Researcher: One arginine stands out at this site, reached by three acidic side chains of a 65-residue minibinder. The target is a DUF6098 family protein from an unclassified Georgenia, possibly just one domain.

Target: MSAQDIVDLGWLAGDSGAERHGPRLARTLGDVVAVQRELGEVFLRISGGPEADKTAGGWHRESGYPLPGLPAWPLHAETWWRAGQATWIARQLVQYSYLLSDDNRPWLLTGTVVGRGADCEPLLADVVPVAHVAPGVLSEAQSVYAGWRAREFR

Starting binder: MRITFEELKERARRGRNPESDEFEIAVDIMELGLSEEEAEEVLEEIGDPRYRRKARRLLEALRRR

Structure prediction before any mutation:
């Protein structure tokens, strides 16, 4: 049983078409775009994961935000963005990839913005984890972003 | 055609748009190979100190390699 067999059985074939049973795995940039398109306001977080964040105190189930809220970065494009949602999403992944480490991985969430942090980042309450992001998505995002800069910016 | 140092400072003054937000400014500083002094000149053109700080952090992250 390979990792691909697990993907085929759980995420791509059944869960998206019937019911949700917790966070799915986005294996491609297209999967991340599809999650954003399905849900609208979706945010990126790079951390030990939703369970670790609940325990560590940035977000509590009972209150939703024990301190101002959980920092996260929007995957839905700002109104001033003109290059399309896929390119925005790739760019957000590239912009925050410096936060990756052995203990930090990208995941997606929804929630209510209740404030802003020191770097203008949204702080979320009522957080719902919606997907984990496979490592290969970051490489794909880099290629998309680099291609966009080469075509549109120069 | 690559932008010039002076054009990058002008973009930093304009505020957020696809070519001049804090991330794109940091990428441009890195790609132009600006000195520490020149990079600071660009960063100082960003009016909002919160975005200026974010651009500086992003530049540092891009340079750590």
């Amino acid at each position: 049983m390979s990792a691909q067999d697990i993907v085929d059985l759980g995420w791509l074939a059944g869960d998206s078409g019937a019911e949700r049973h917790g966070p799915r795995l986005a294996r491609t940039l297209g999967d991340v775009v599809a999650v954003q398109r399905e849900l609208g306001e979706v945010f990126l977080r790079i951390s030990g994961g939703p369970e670790a964040d609940k325990t560590a105190g940035g977000w509590h189930r009972e209150s939703g935000y024990p301190l101002p809220g959980l920092p996260a970065w929007p995957l839905h494009a700002e109104t001033w963005w003109r290059a399309g949602q896929a390119t925005w999403i790739a760019r957000q992944l590239v912009q925050y990839s410096y936060l990756l480490s052995d203990d930090n991985r990208p995941w997606l969430l929804t929630g209510t913005v209740v404030g802003r942090g020191a770097d203008c980042e949204p702080l979320l309450a009522d957080v719902v984890p919606v997907a984990h992001v496979a490592p290969g998505v970051l490489s794909e995002a880099q290629s998309v972003y680099a291609g966009w800069r080469a075509r549109e910016f120069r | 055609m690559r932008i010039t140092f002076e054009e990058l400072k002008e973009r930093a003054r304009r505020g957020r748009n696809p070519e001049s937000d804090e991330f794109e400014i940091a990428v441009d500083i890195m790609e132009l190979g600006l000195s520490e002094e020149e990079a600071e000149e660009v960063l100082e053109e960003i009016g909002d100190p919160r975005y200026r700080r974010k651009a500086r952090r992003l530049l540092e992250a891009l340079r750590r390699r």

Modeller: That is the target's R149, paired with binder E24, D28 and E31. All structures and mutation effects here are computer predictions, not measurements.

Researcher: What does R2Y/R11V/E19F do to the binder? R2 and R11 graze the target's R154 and F153, and E19 lies against F153.

Modeller: It is predicted to diminish binding. No reliable pose emerges, so the cause is unclear.

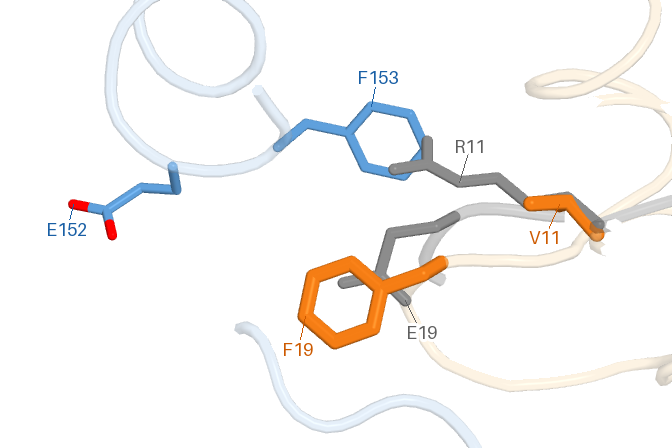
E19F and R11V near target E152 and F153, with old side chains gray, new ones orange and the target blue. Throughout, dashed lines are the polar contacts of just the one model drawn; the discussion ignores those that don't recur across predictions.

Researcher: And E10R/E19H? E10 has no lasting contact, while E19 meets target F153.

Modeller: The modelled interaction is about unchanged, so the parent sequence stays. H19 also rests on F153, suggesting that this contact needs no acid.

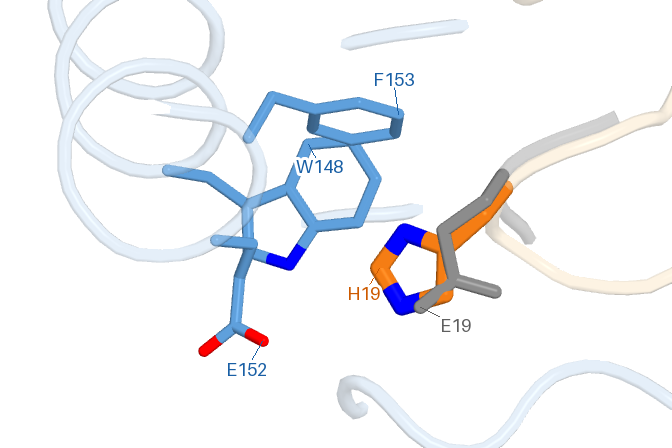
E19H with target W148, E152 and F153.

Researcher: What about F23Y/E24D/E31L in helix 2? F23 nestles among target R91, V94, Q95 and Y145. E24 pairs with R91 and R149 and hydrogen-bonds to Y145, and E31 pairs with R149.

Modeller: This mutant is expected to be a much weaker binder, with no dependable pose. An added hydroxyl, a shortened acid or a lost charge could each be responsible.

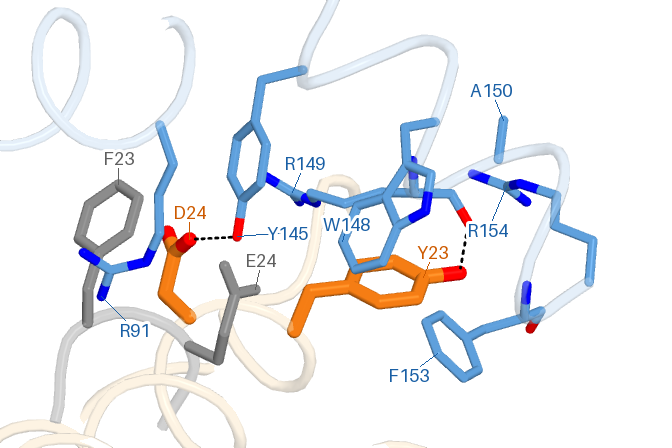
E24D and F23Y near target R91, Y145, W148 and R149.

Researcher: In helix 4, Y51 leans on target C120 and L58 on Q95. How does Y51I/L58N fare?

Modeller: It is predicted to boost binding and becomes the parent sequence. I51 leaves C120 and N58 only skims Q95, but binder N17 and S20 replace R16 against target W80, and binder K54 reaches D119. The gain may come from that resettling.

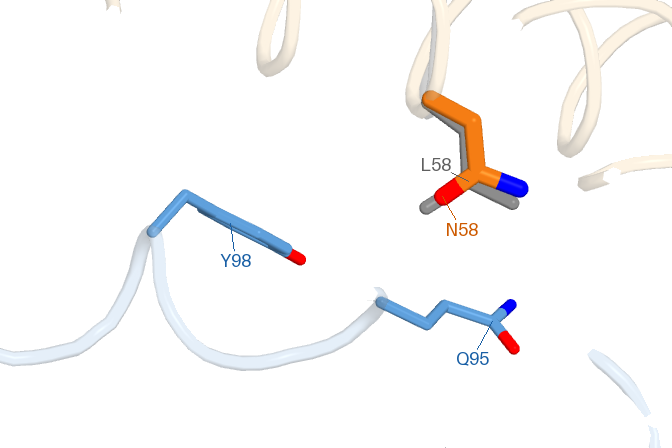
L58N with target Q95 and Y98.

Researcher: Then E19H/N58L? E19 now brushes target W80 and R91, and N58 brushes Q95.

Modeller: The modelled interaction gets much weaker. H19 sits on target F153 and L58 on Q95, while those new W80 and D119 contacts vanish. Perhaps the resettling is undone.

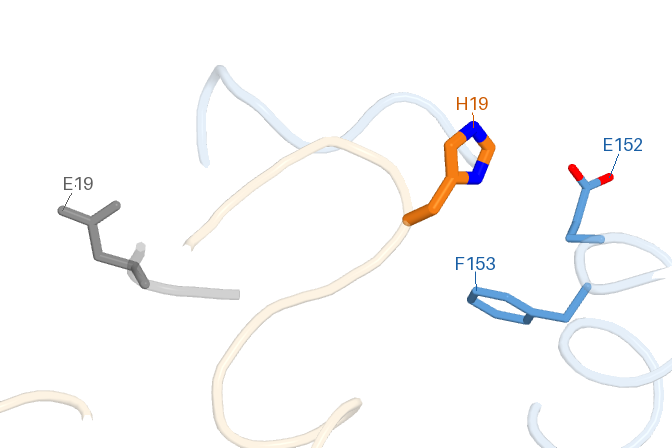
E19H near target E152 and F153, with the old binder laid onto the new pose.

Researcher: How about E22Y/E24Y/R50M? E22 grazes target Q95, E24 bonds to R91 and Y145, and R50 lies on C120.

Modeller: Predicted binding drops sharply, leaving no trustworthy pose. Tyrosine cannot replace E24's salt bridge, a plausible cause, though the other mutations may contribute.

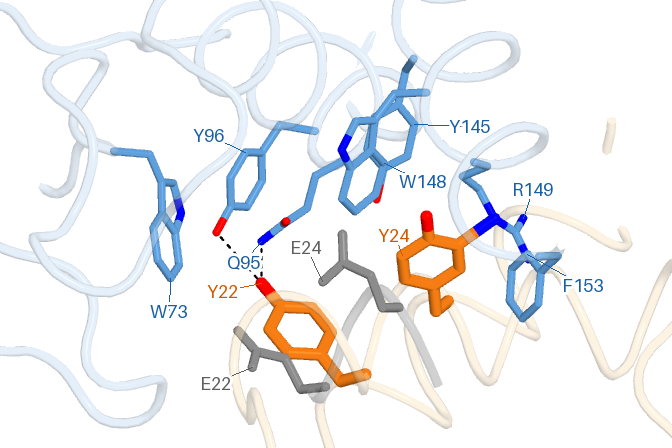
E24Y and E22Y near target Q95, Y96, Y145 and R149.

Researcher: V27 presses on target R149, and E31 pairs with R149 and R154. What happens with V27A/E31R?

Modeller: A much weaker binder is expected, and its pose is uncertain. Alanine offers less packing surface, and an arginine facing two others probably repels them.

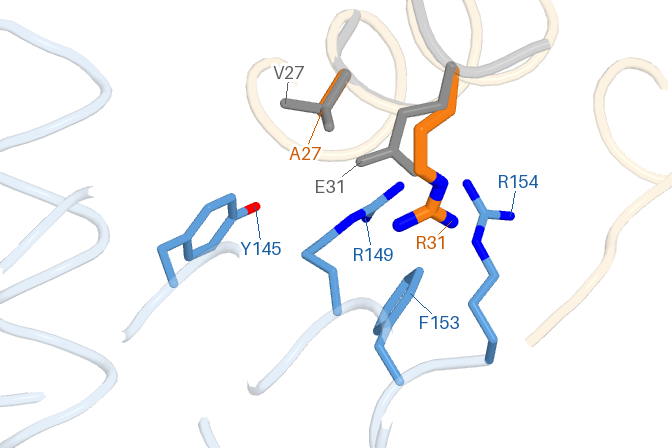
E31R and V27A near target Y145, R149, F153 and R154, with the mutant laid onto the earlier pose.

Researcher: And N17G/D28L? N17 touches target W80, and D28 forms a salt bridge with R149.

Modeller: The pair is predicted to diminish binding greatly. G17 loses its contact, L28 hardly reaches R149, and binder V27 slips off that arginine too. Leucine likely makes a poor partner for its charge.

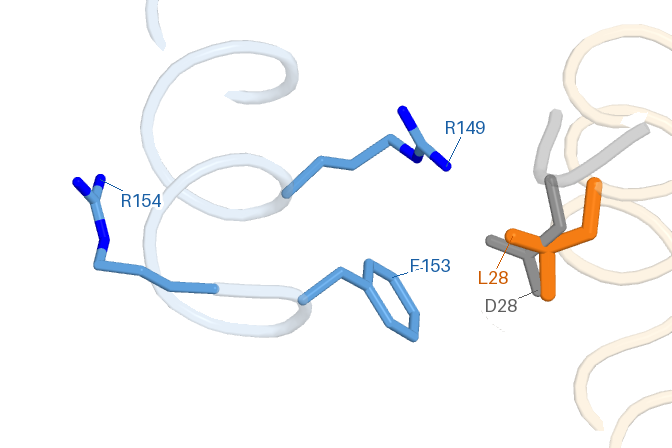
D28L with target R149, F153 and R154.

Researcher: What of R14M/E19H/I51W? R14 and I51 lack steady contacts, and E19 skims target W80 and R91.

Modeller: Here the modelled interaction gets stronger, giving a new parent sequence. None of the new side chains holds a contact, but binder R16 and D21 settle on target W80, and D21 pairs with R91. The benefit seems indirect.

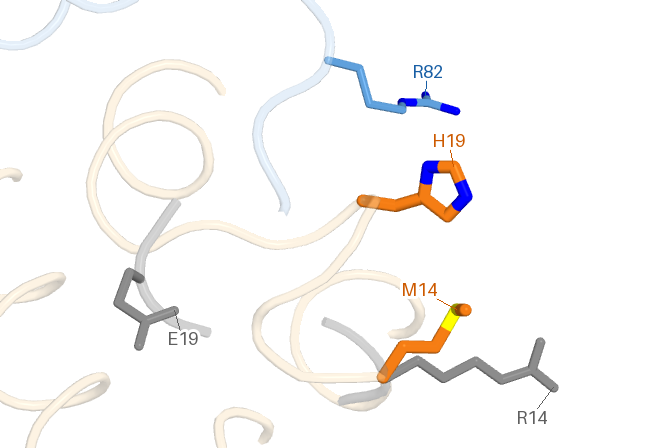
E19H and R14M with target R82, the old binder laid onto the new pose.

Researcher: How does F5R/N58L/E60R compare? F5 and E60 have no steady partner, while N58 now touches and hydrogen-bonds to target Q95.

Modeller: It is expected to be a far weaker binder. L58 stays against Q95 without the hydrogen bond, and neither arginine engages the target. With other contacts gained, the interface hardly explains such a fall.

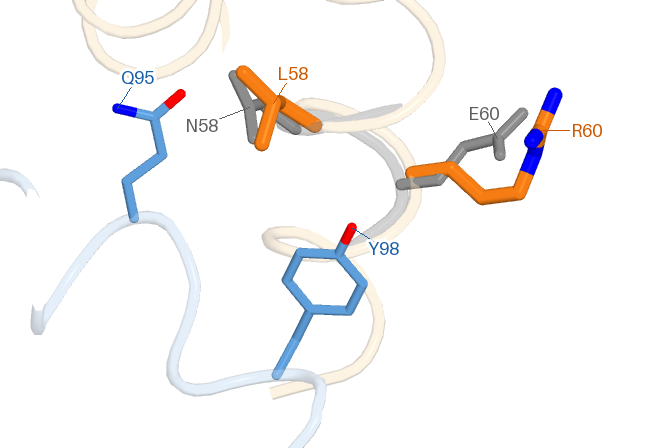
N58L and E60R with target Q95 and Y98.

Researcher: And P18A/N58L? P18 just reaches target R82, and N58 has that bond to Q95.

Modeller: This is predicted to boost binding, and both mutations enter the parent sequence. L58 rests on Q95 and A18 makes no steady contact. Binder H19 now hydrogen-bonds to target W80's backbone and lies on R82, and binder M1 forms a backbone bond with R154. Removing proline may let the loop fit better, so leucine's effect at 58 seems to depend on context.

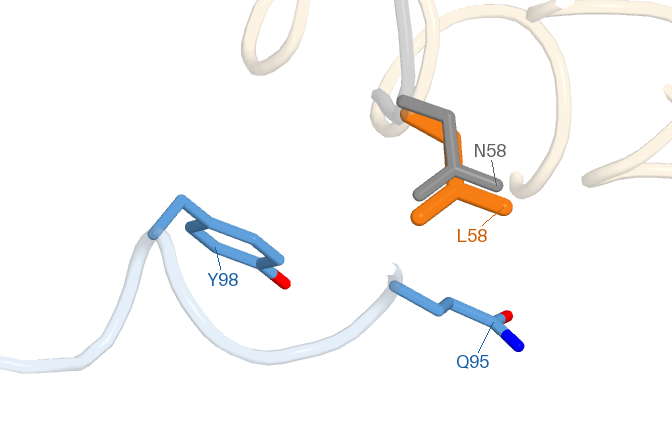
N58L beside target Q95 and Y98.

Researcher: What about R2M/R65K? R2 grazes target F153, and R65 hydrogen-bonds to S97 and the V94 backbone.

Modeller: Predicted binding holds level, and the parent sequence stands. M2 brushes target R154, while K65 loses both bonds, which therefore look dispensable.

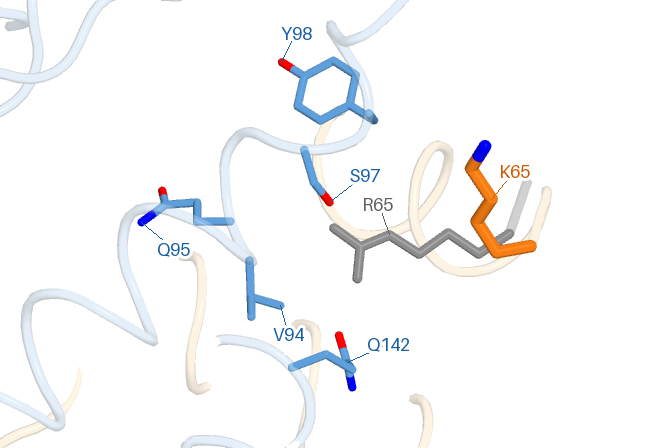
R65K with target V94, Q95, S97, Y98 and Q142.

Researcher: S20 brushes target W80, D28 pairs with R149, and W51 now lies on C120. What does S20F/D28A/W51F do?

Modeller: The modelled interaction gets far weaker. F20 meets target F153 and F51 keeps C120, but A28 scarcely touches R149. The missing salt bridge is again a suspect.

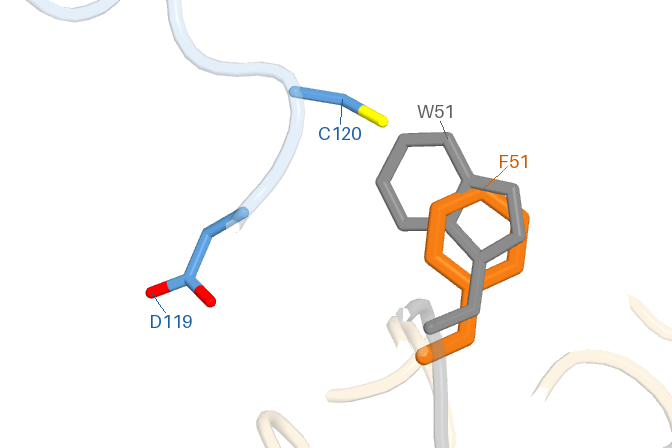
W51F with target D119 and C120.

Researcher: And M1F/R50F/R53M? M1 has its backbone bond to target R154, R50 touches C120, and R53 bonds to D119 and the A118 backbone.

Modeller: These are predicted to diminish binding severely. F1 moves to target F153, F50 lies over A118 and D119, and M53 loses contact, as do binder K54 with Y96 and L58 with Q95. The acidic D119 probably prefers positive neighbours to hydrophobic ones.

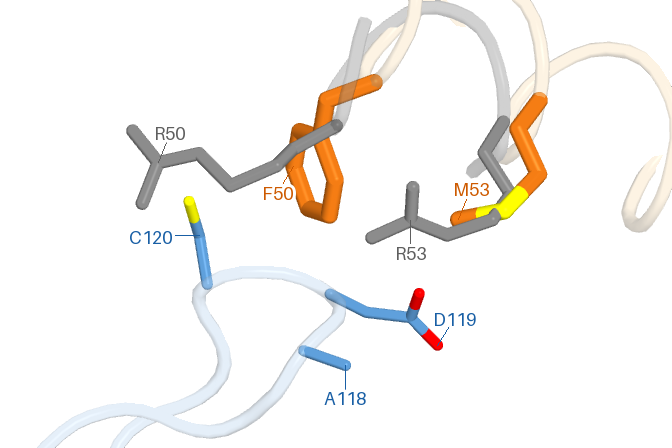
R50F and R53M with target A118, D119 and C120.

Researcher: How does H19L/D28N/E60R fare? H19 holds target W80 and R82, D28 pairs with R149, and E60 has no partner.

Modeller: The mutant is expected to be a much weaker binder. L19 shifts to target W148, E152 and F153, R60 stays free, and N28 hydrogen-bonds to R149 without a charge. Either the loop's move or the neutralised acid could matter.

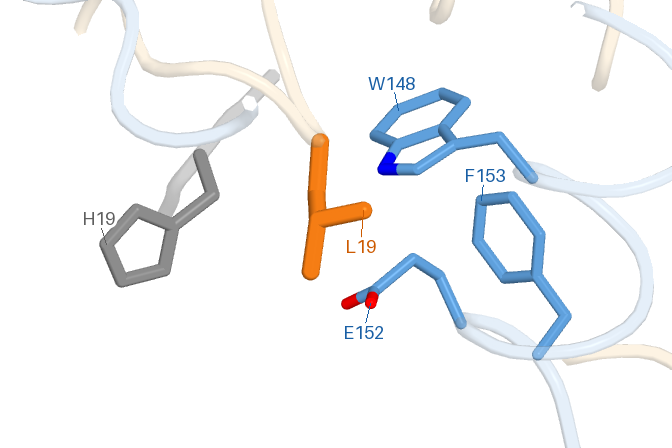
H19L near target W148, E152 and F153, with the old binder laid onto the new pose.

Researcher: What about F5R/E60R, where neither old residue steadily touches the target?

Modeller: The modelled interaction gets much weaker. Neither arginine finds a partner, so contacts offer no explanation.

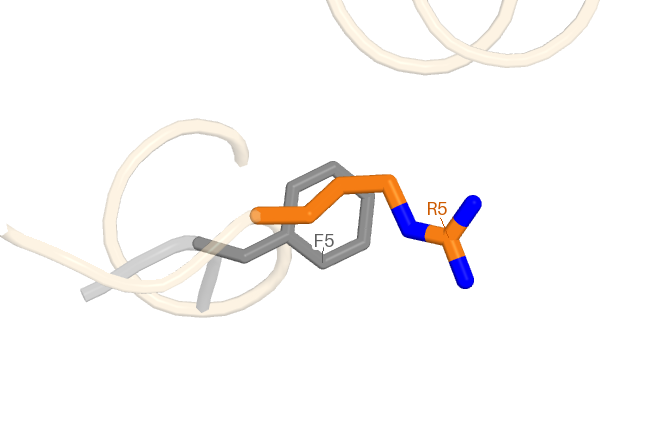
F5R, with no target residue close enough to draw.

Researcher: And F5R/E10R, also at positions without steady contacts?

Modeller: Little change in binding is predicted, and the parent sequence remains. Both arginines stay free, while binder R16 gains a salt bridge to target E78 and M1 loses its bond. Position 5 can apparently accept arginine in this combination.

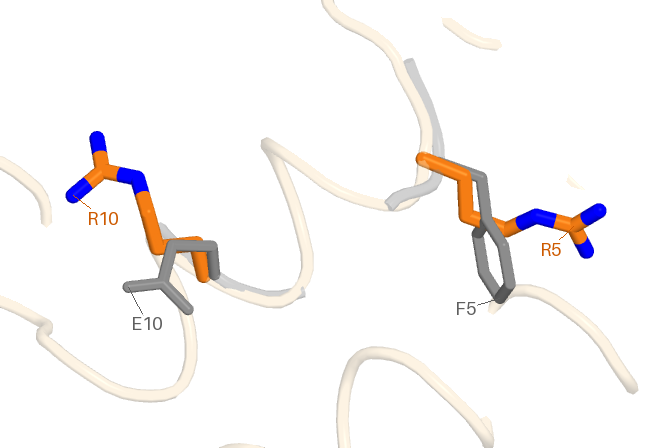
F5R and E10R, with no target residue close enough to draw.

Researcher: What does E10R/E60R do, with neither glutamate holding the target?

Modeller: Binding is expected to stay about the same, so neither is kept. The arginines make no steady contact. F5R and E60R thus seem harmful together, yet each is tolerated alongside E10R.

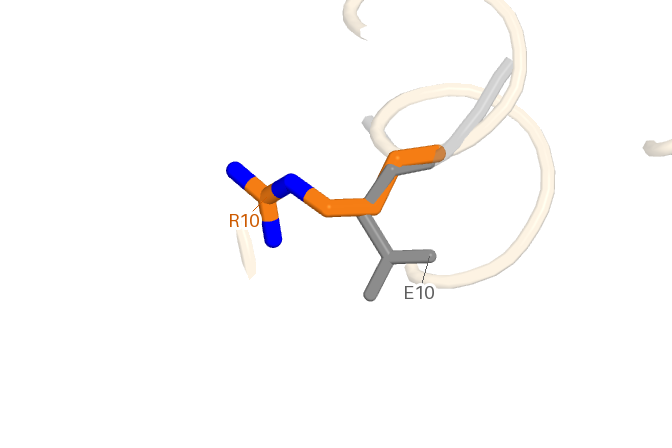
E10R, with no target residue close enough to draw.

Researcher: Which design is best overall?

Modeller: The parent sequence carrying R14M/P18A/E19H/Y51W, with L58 restored. It is expected to be a much stronger binder than the start, and its predicted interface is confident.

Final binder: MRITFEELKERARMGRNAHSDEFEIAVDIMELGLSEEEAEEVLEEIGDPRWRRKARRLLEALRRR

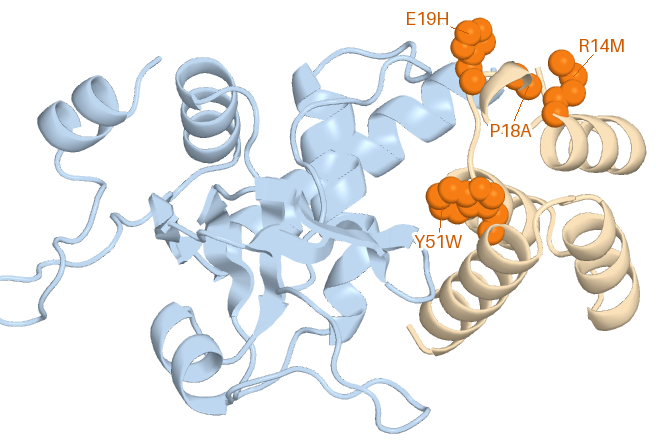
The whole final complex, target pale blue and binder pale orange, with side chains that differ from the start as orange spheres.

Researcher: What does this target want from a binder?

Modeller: The predictions favor acids at binder positions 21, 24, 28 and 31 facing target R91 and R149, with hydrophobic F23 and V27 packed alongside. On helix 4 they favor positive R53 and R57 beside target D119, with R50 and W51 on C120, K54 bonded to Y96 and L58 on Q95. In the binder's loop, alanine at 18 with histidine at 19 suits target W80 and R82.

They disfavor shortening, neutralising or reversing the helix 2 acids, putting hydrophobic residues in place of the arginines near D119, and combining F5R with E60R. Every mutant carries several mutations, so these preferences are inferred from combinations.